A minibinder for the groove and helix of a PDZ domain

A site that mixes exposed hydrocarbon with charged side chains and free backbone groups poses a chemical problem: a binder must cover the greasy parts while giving partners to the polar groups it takes away from water. The target here, a PDZ domain-containing protein from jawed vertebrates (Gnathostomata), presented such a site to an 83-residue helical minibinder. Every structure and every effect on binding described below was predicted by computation, and none was measured.

Target sequence: METVEQLVSFHHIQVQLSGGAPWGFTLKGGLEHGEPLIITKIEDGGKAALCKELKVGDELININGSALYGSRQEALILIKGSYRILKVTVRRYIHKT

Starting binder sequence: ESPEERARRLLRRARRILRRFERAGGVDEDLAPRFRKVIYDLLMLHARNPTPEIDALRRRGLRAFARLERLNPAFVERFAENN

In silico complex, binder last:
Amino acid sequence: METVEQLVSFHHIQVQLSGGAPWGFTLKGGLEHGEPLIITKIEDGGKAALCKELKVGDELININGSALYGSRQEALILIKGSYRILKVTVRRYIHKT
Amino acid sequence: ESPEERARRLLRRARRILRRFERAGGVDEDLAPRFRKVIYDLLMLHARNPTPEIDALRRRGLRAFARLERLNPAFVERFAENN
């Protein structure tokens, strides 16, 4: 399985959103279902869209300095608790096939 | 107050609120933000102090949150749409 890592590259992208909820993105998946926690939608005109740094398919791995380990439940708690500022780190792979 | 004492106190507060919801047979929407903040503070405390003890308390806090979801299944649906 070591060769899979050589076929793809990962970027970690750190983004700060300001102004409070709604942040303008939808998450699906999570460790509770054996799946990565993925951004599946970015709302037109929303804060996530306006930052121009997040994309559909990004895996959410850290919120406000807290590593998620793929937990959807933990992500919900951290996002809902972020009143003025939401810091997210996503993992985005670059696939060159 | 040590990080461990604070974590224990946060978890006790979360469980007290959850018991109130369980006795009422539902989630009090005025108290739900307070419950979420208590669990949020516990997660952030772990982020700054990732000791095995605080990690165990974090996991217990997440289990408490899961019980809240069983009391109010619509809460999960709002998560998917309200980020």

At the start, binder residues I39, Y40 and L43 in helix 2 lay against the target helix around I77 and L78, while binder M44 and A47 reached a target loop at N64 and S66. The binder's helices 3 and 4 also met the target helix, and its terminal N83 joined the backbone of target W23, G24 and F25. Each design below carried one or two swaps and was compared with the reference, the highest-ranked sequence up to that point.

The swap N83→E ranked worse than the starting design. The terminal asparagine had made backbone hydrogen bonds to target W23, G24 and F25 and rested against F25 and I79. With glutamate, the binder could not be placed reliably. Glutamate has the same backbone, so its extra length or charge may have been responsible.

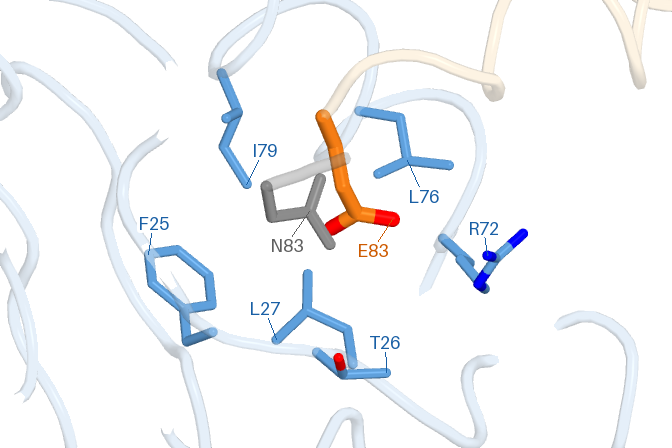
N83→E is shown near target F25, L27 and I79, with the old side chain gray, the new one orange and target residues blue. The close-ups each come from a single predicted structure, whose polar contacts are dashed; a bond that most other predictions lack is treated as absent in the text.

With I39→W, the design ranked far worse. In helix 2, the isoleucine had met target I77, one aliphatic side chain against another. The variant had no dependable binding geometry, which suggests that the broad indole ring did not fit there.

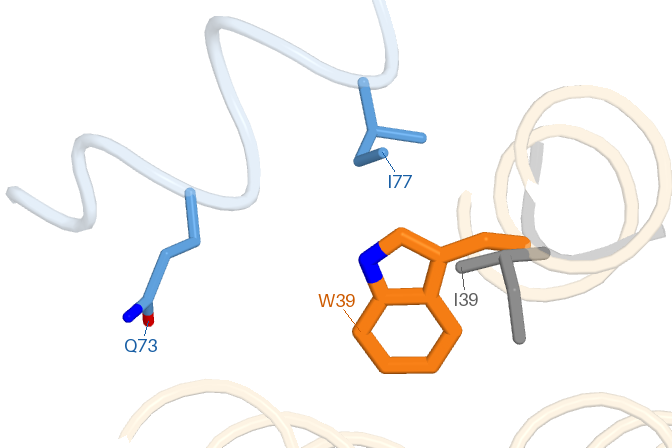
I39→W is shown beside target Q73 and I77.

The helix 3 pair L62→H/A66→V also ranked far worse. Binder L62 had leaned on target Q73 and shared a backbone hydrogen bond with it, while A66 only grazed it. The new complex was poorly defined. Either a polar ring at 62 or added bulk at 66 could have disturbed the fit.

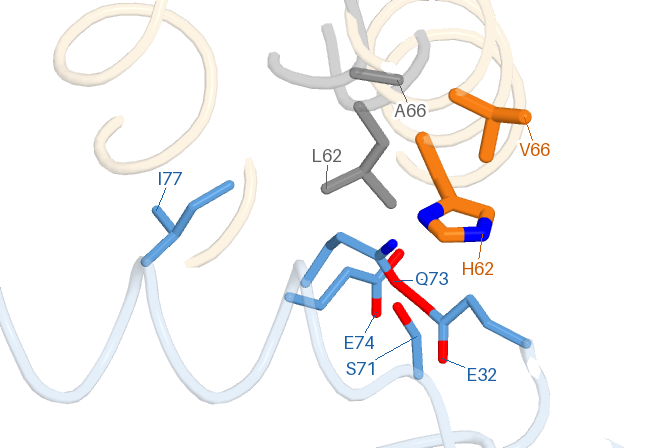
L62→H/A66→V appears with target Q73, E74 and I77.

Y40→W/L43→R, in helix 2, ranked far worse than the reference. The tyrosine had hydrogen-bonded to target N64 and covered I77, L78 and G81, and the leucine had lain across target E74, I77 and L78. No convincing arrangement emerged for the variant. Losing the hydroxyl and pushing a charge onto a largely nonpolar patch were both plausible costs.

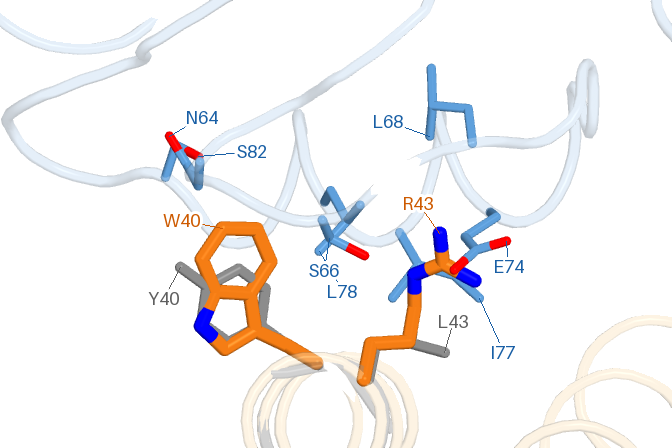
Y40→W/L43→R is laid onto the earlier pose near target N64, E74, I77 and L78.

A design carrying I39→W/F79→W ranked far worse. Binder I39 had touched target I77, and F79 in helix 4 had rested on target R72 and L76; afterwards the binder's position was uncertain. Tryptophan at 39 had already been very costly alone, so this said little about position 79.

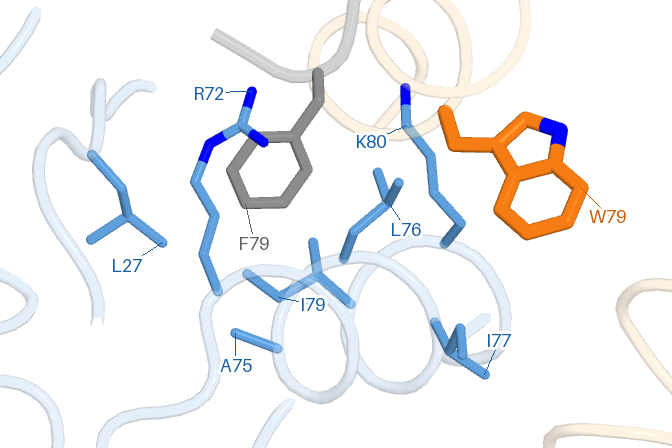
F79→W is overlaid on the earlier pose beside target R72, L76 and K80.

I39→L ranked better and became the reference. Leucine touched target I77 as isoleucine had, while the backbone hydrogen bond between binder L62 and target Q73 disappeared. The contacts alone did not explain the gain. Leucine has the same volume but branches farther from the backbone and favors helices more, either of which may have helped.

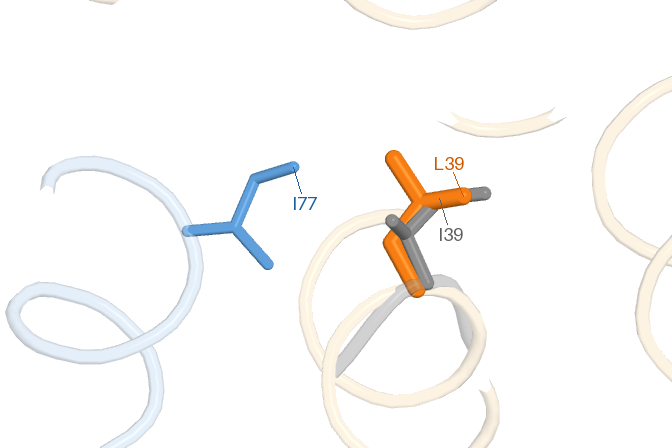
I39→L is shown against target I77.

Against this new reference, L43→R/E69→S ranked far worse. Binder L43 had covered target E74, I77 and L78, whereas E69 in helix 3 only brushed target Q73. The variant found no clear placement. Both designs with arginine at 43 had now fared badly, casting suspicion on a long, charged side chain there, although neither tested it alone.

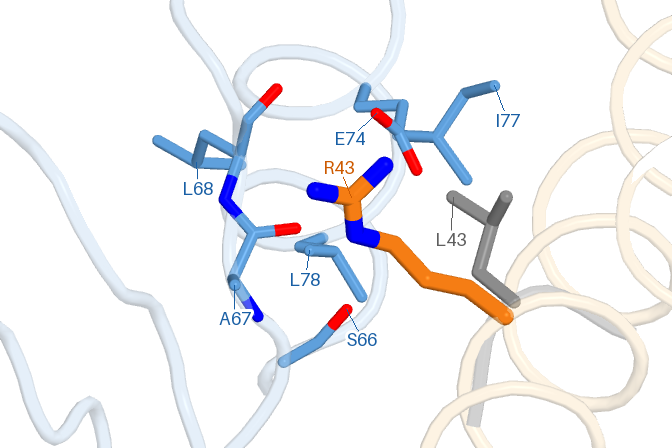
L43→R is superimposed on the earlier pose near target E74, I77 and L78.

N83→H ranked about the same and was not kept. In this reference, the asparagine made a backbone hydrogen bond only to target W23. Histidine bonded through its backbone to target W23 and F25 and nestled against F25, L27 and I79. The groove apparently had room for a ring, but more contact did not mean a higher rank.

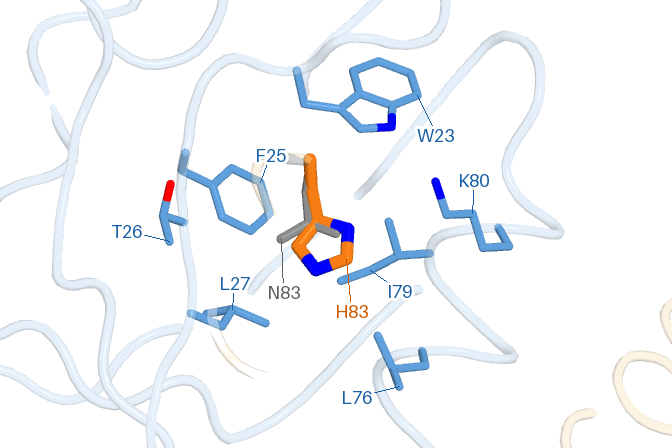
N83→H is shown among target W23, F25, L27 and I79.

The combination L39→M/A47→G ranked far worse. Methionine still reached target I77, but glycine lost the steady contact that alanine had made with target S66. Glycine also tends to loosen helices, and flexible methionine gives up more freedom on packing than leucine does, so either swap could have contributed.

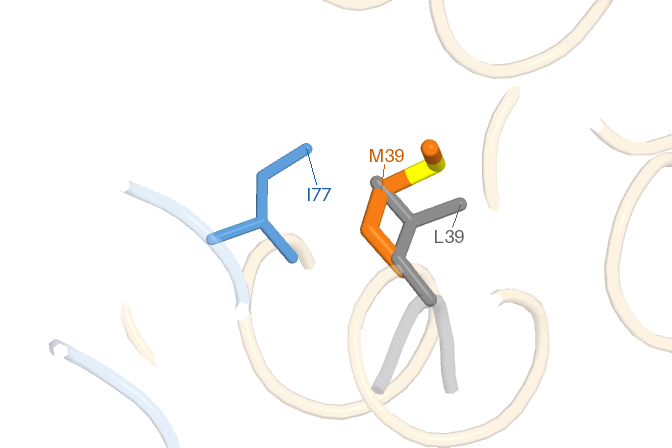
L39→M appears next to target I77.

On its own, A47→Q ranked far worse. Glutamine kept the contact with target S66 and extended to G65, while binder R36 and F79 gained interactions with target K80. These additions did not account for the drop. One possibility is that a larger, polar side chain was costly to fit so close to the target loop.

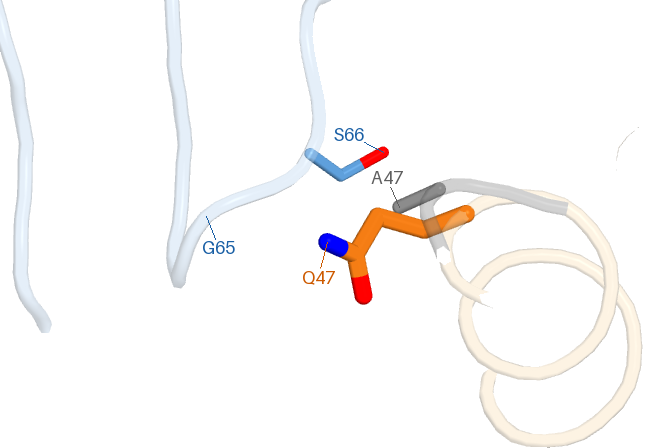
A47→Q is shown beside target G65 and S66.

E69→F/F79→D gave a design that ranked far worse. Binder E69 had scarcely reached target Q73, but F79 had been lying on target L76 and K80. No reliable complex was predicted afterwards. Trading an aromatic ring for a short carboxylate beside a leucine seems the likelier cause, though the swaps were not separated.

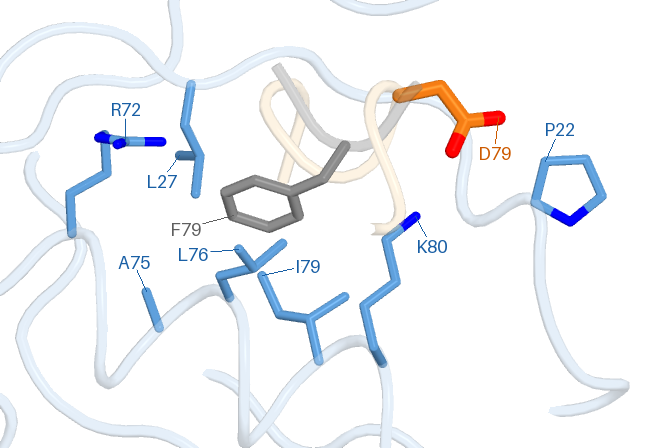
F79→D is laid onto the earlier pose near target R72, L76 and K80.

With L62→S/F79→S, the design again ranked far worse. Binder S62 hydrogen-bonded to target E74, where leucine had packed, and S79 left target L76 and K80 for a backbone bond with G29. New backbone hydrogen bonds also linked binder R78 to target R72 and binder E81 to target L27, suggesting that helix 4 had shifted. The added polar contacts apparently could not replace the lost nonpolar packing.

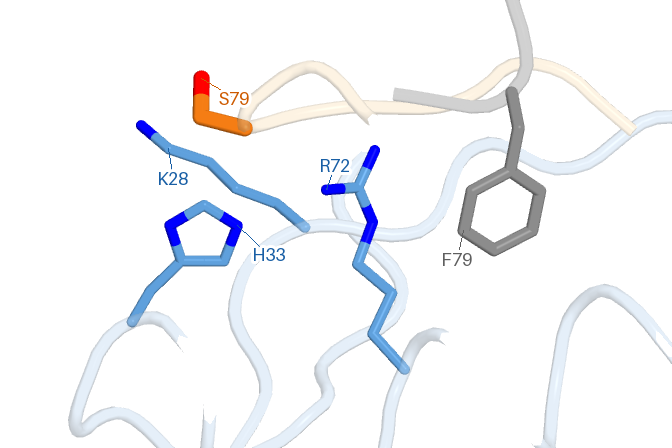
F79→S is shown near target K28, H33 and R72, with the old binder laid onto the new pose.

L43→I/R58→K ranked better, and both swaps were carried forward. Isoleucine covered target E74, I77 and L78 as leucine had, and lysine in helix 3 preserved arginine's packing and salt bridge with target E74. Binder L62 regained its backbone hydrogen bond to target Q73. Both swaps changed shape while keeping chemical character, perhaps refining the fit, but neither could be credited alone.

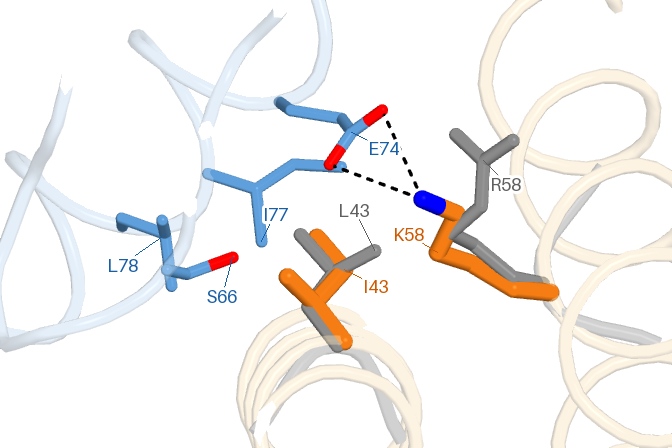
L43→I/R58→K appears with target E74, I77 and L78.

The single swap M44→G ranked far worse. Methionine had stretched from helix 2 to target N64 and L78, and without it the binder had no well-defined position. Glycine probably both uncovered target L78 and made a central binder helix less stable.

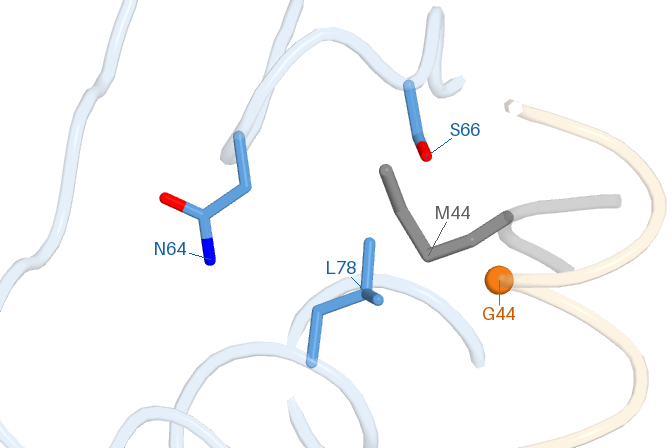
M44→G is shown near target N64, S66 and L78.

L39→Y/A80→W likewise ranked far worse. Binder L39 had sat on target I77, while A80 in helix 4 only skimmed target R72 and L76. The variant's docking was unresolved. Tyrosine may have crowded position 39 as tryptophan seemed to, but the large ring at 80 could also have interfered.

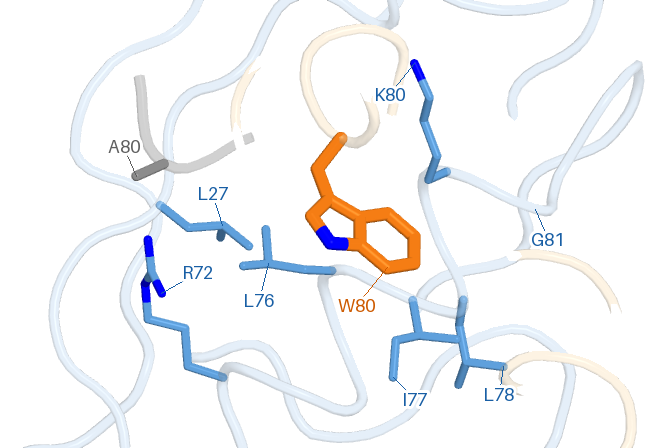
A80→W is overlaid on the earlier pose beside target L27, R72 and L76.

After F65→S, the design ranked worse. The phenylalanine in helix 3 had spanned target Q73 and I77, whereas serine made only glancing contact with Q73. A small polar side chain presumably left part of the isoleucine's nonpolar surface exposed.

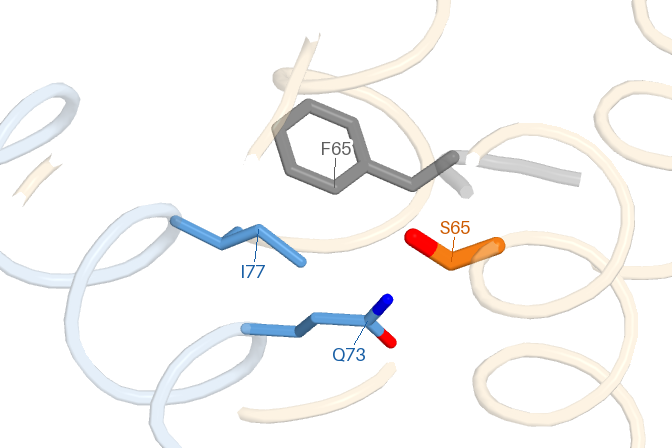
F65→S is shown with target Q73 and I77.

A80→Q/N83→V ranked far worse than the reference. Glutamine reached target T26 and K28, away from alanine's faint contacts with R72 and L76. Valine retained the terminal contacts except the backbone bond to target G24. Binder E81 and N82 gained hydrogen bonds to the target strand, but binder Y40 and L62 lost theirs to target N64 and Q73, and binder K58 no longer packed against target E74. Gains at the tail may have come at the expense of the helical interface.

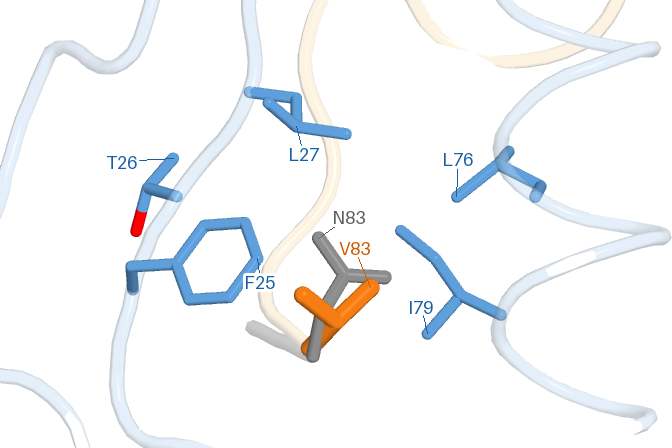
N83→V appears among target F25, L27 and I79.

R36→I, in helix 2, ranked better and was kept. Arginine had hardly engaged target I77 and K80, whereas isoleucine settled against K80, although binder L62 lost its contacts with target Q73. Lysine has a hydrocarbon stem beneath its charged tip, so isoleucine may have gained nonpolar contact while removing repulsion between positive charges.

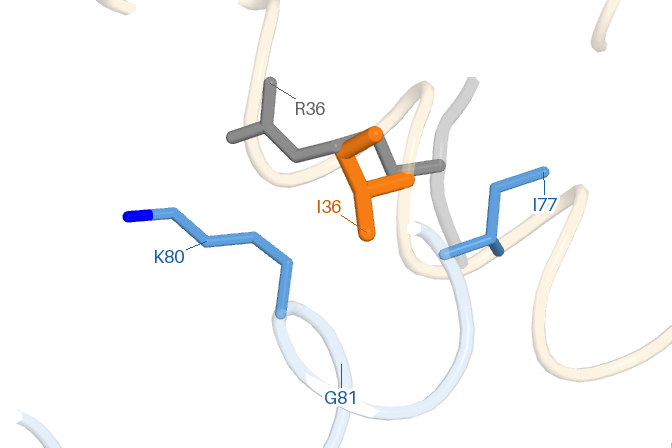
R36→I is shown beside target I77, K80 and G81.

V76→S, in helix 4, ranked worse. Valine had lightly touched target R72 and L76, and serine made no lasting contact. Binder L62 regained target Q73 and binder F79 reached target I77, but binder F65 lost its packing on target Q73 and I77, as did binder K58 on target E74. The valine may have helped to hold the binder's helices in position.

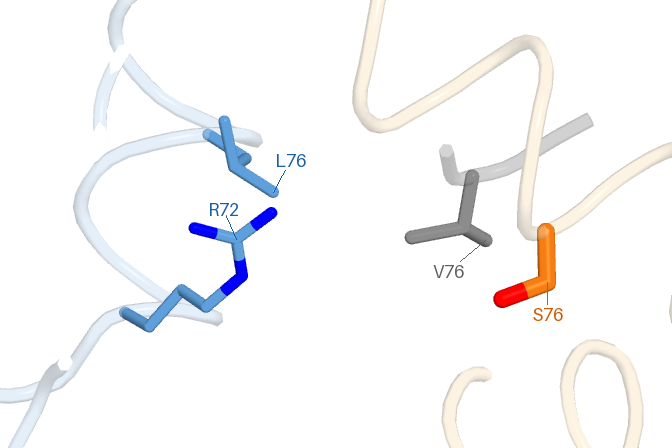
V76→S is shown near target R72 and L76.

The best design overall carried R36→I/I39→L/L43→I/R58→K. It ranked far better than the start, and its interface was predicted with confidence.

Final binder sequence: ESPEERARRLLRRARRILRRFERAGGVDEDLAPRFIKVLYDLIMLHARNPTPEIDALKRRGLRAFARLERLNPAFVERFAENN

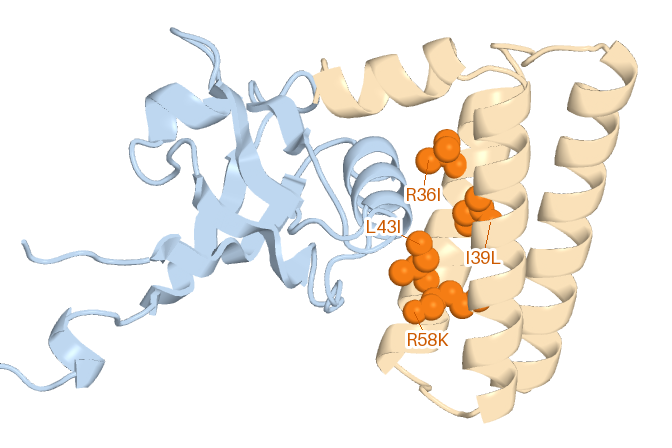
The whole final complex shows the target in pale blue, the binder in pale orange and the side chains of R36→I/I39→L/L43→I/R58→K as orange spheres.

For this target, the predictions favored a closely fitted nonpolar face on binder helix 2: leucine at 39 and isoleucine at 43 over target I77, methionine at 44 on target L78, and isoleucine at 36 against target K80. Binder Y40 combined packing with a hydrogen bond to target N64, and a small alanine at 47 suited the approach to target S66. Helix 3 supplied a positive charge at 58 and leucine at 62 for target E74, with phenylalanine at 65 over target Q73 and I77. Binder I43 and K58 were favored as a pair, and positions 40, 62 and 79 were never changed alone, so their individual preferences remained less certain.

Toward the tail, the favored design kept valine at 76, phenylalanine at 79 against target L76 and K80, and a terminal backbone bonded to the target loop at W23, with asparagine or histidine at 83 preferred to glutamate. In the final model, binder E69 also formed a salt bridge with target R72, and binder A80 made a backbone bond to target L27. The predictions disfavored designs with aromatic bulk at 39, arginine at 43, glutamine at 47, glycine in helix 2, or small polar residues in place of nonpolar packing. They favored modest changes of shape at the center and nonpolar contact at the rim, and extra contacts alone were a poor guide to predicted binding.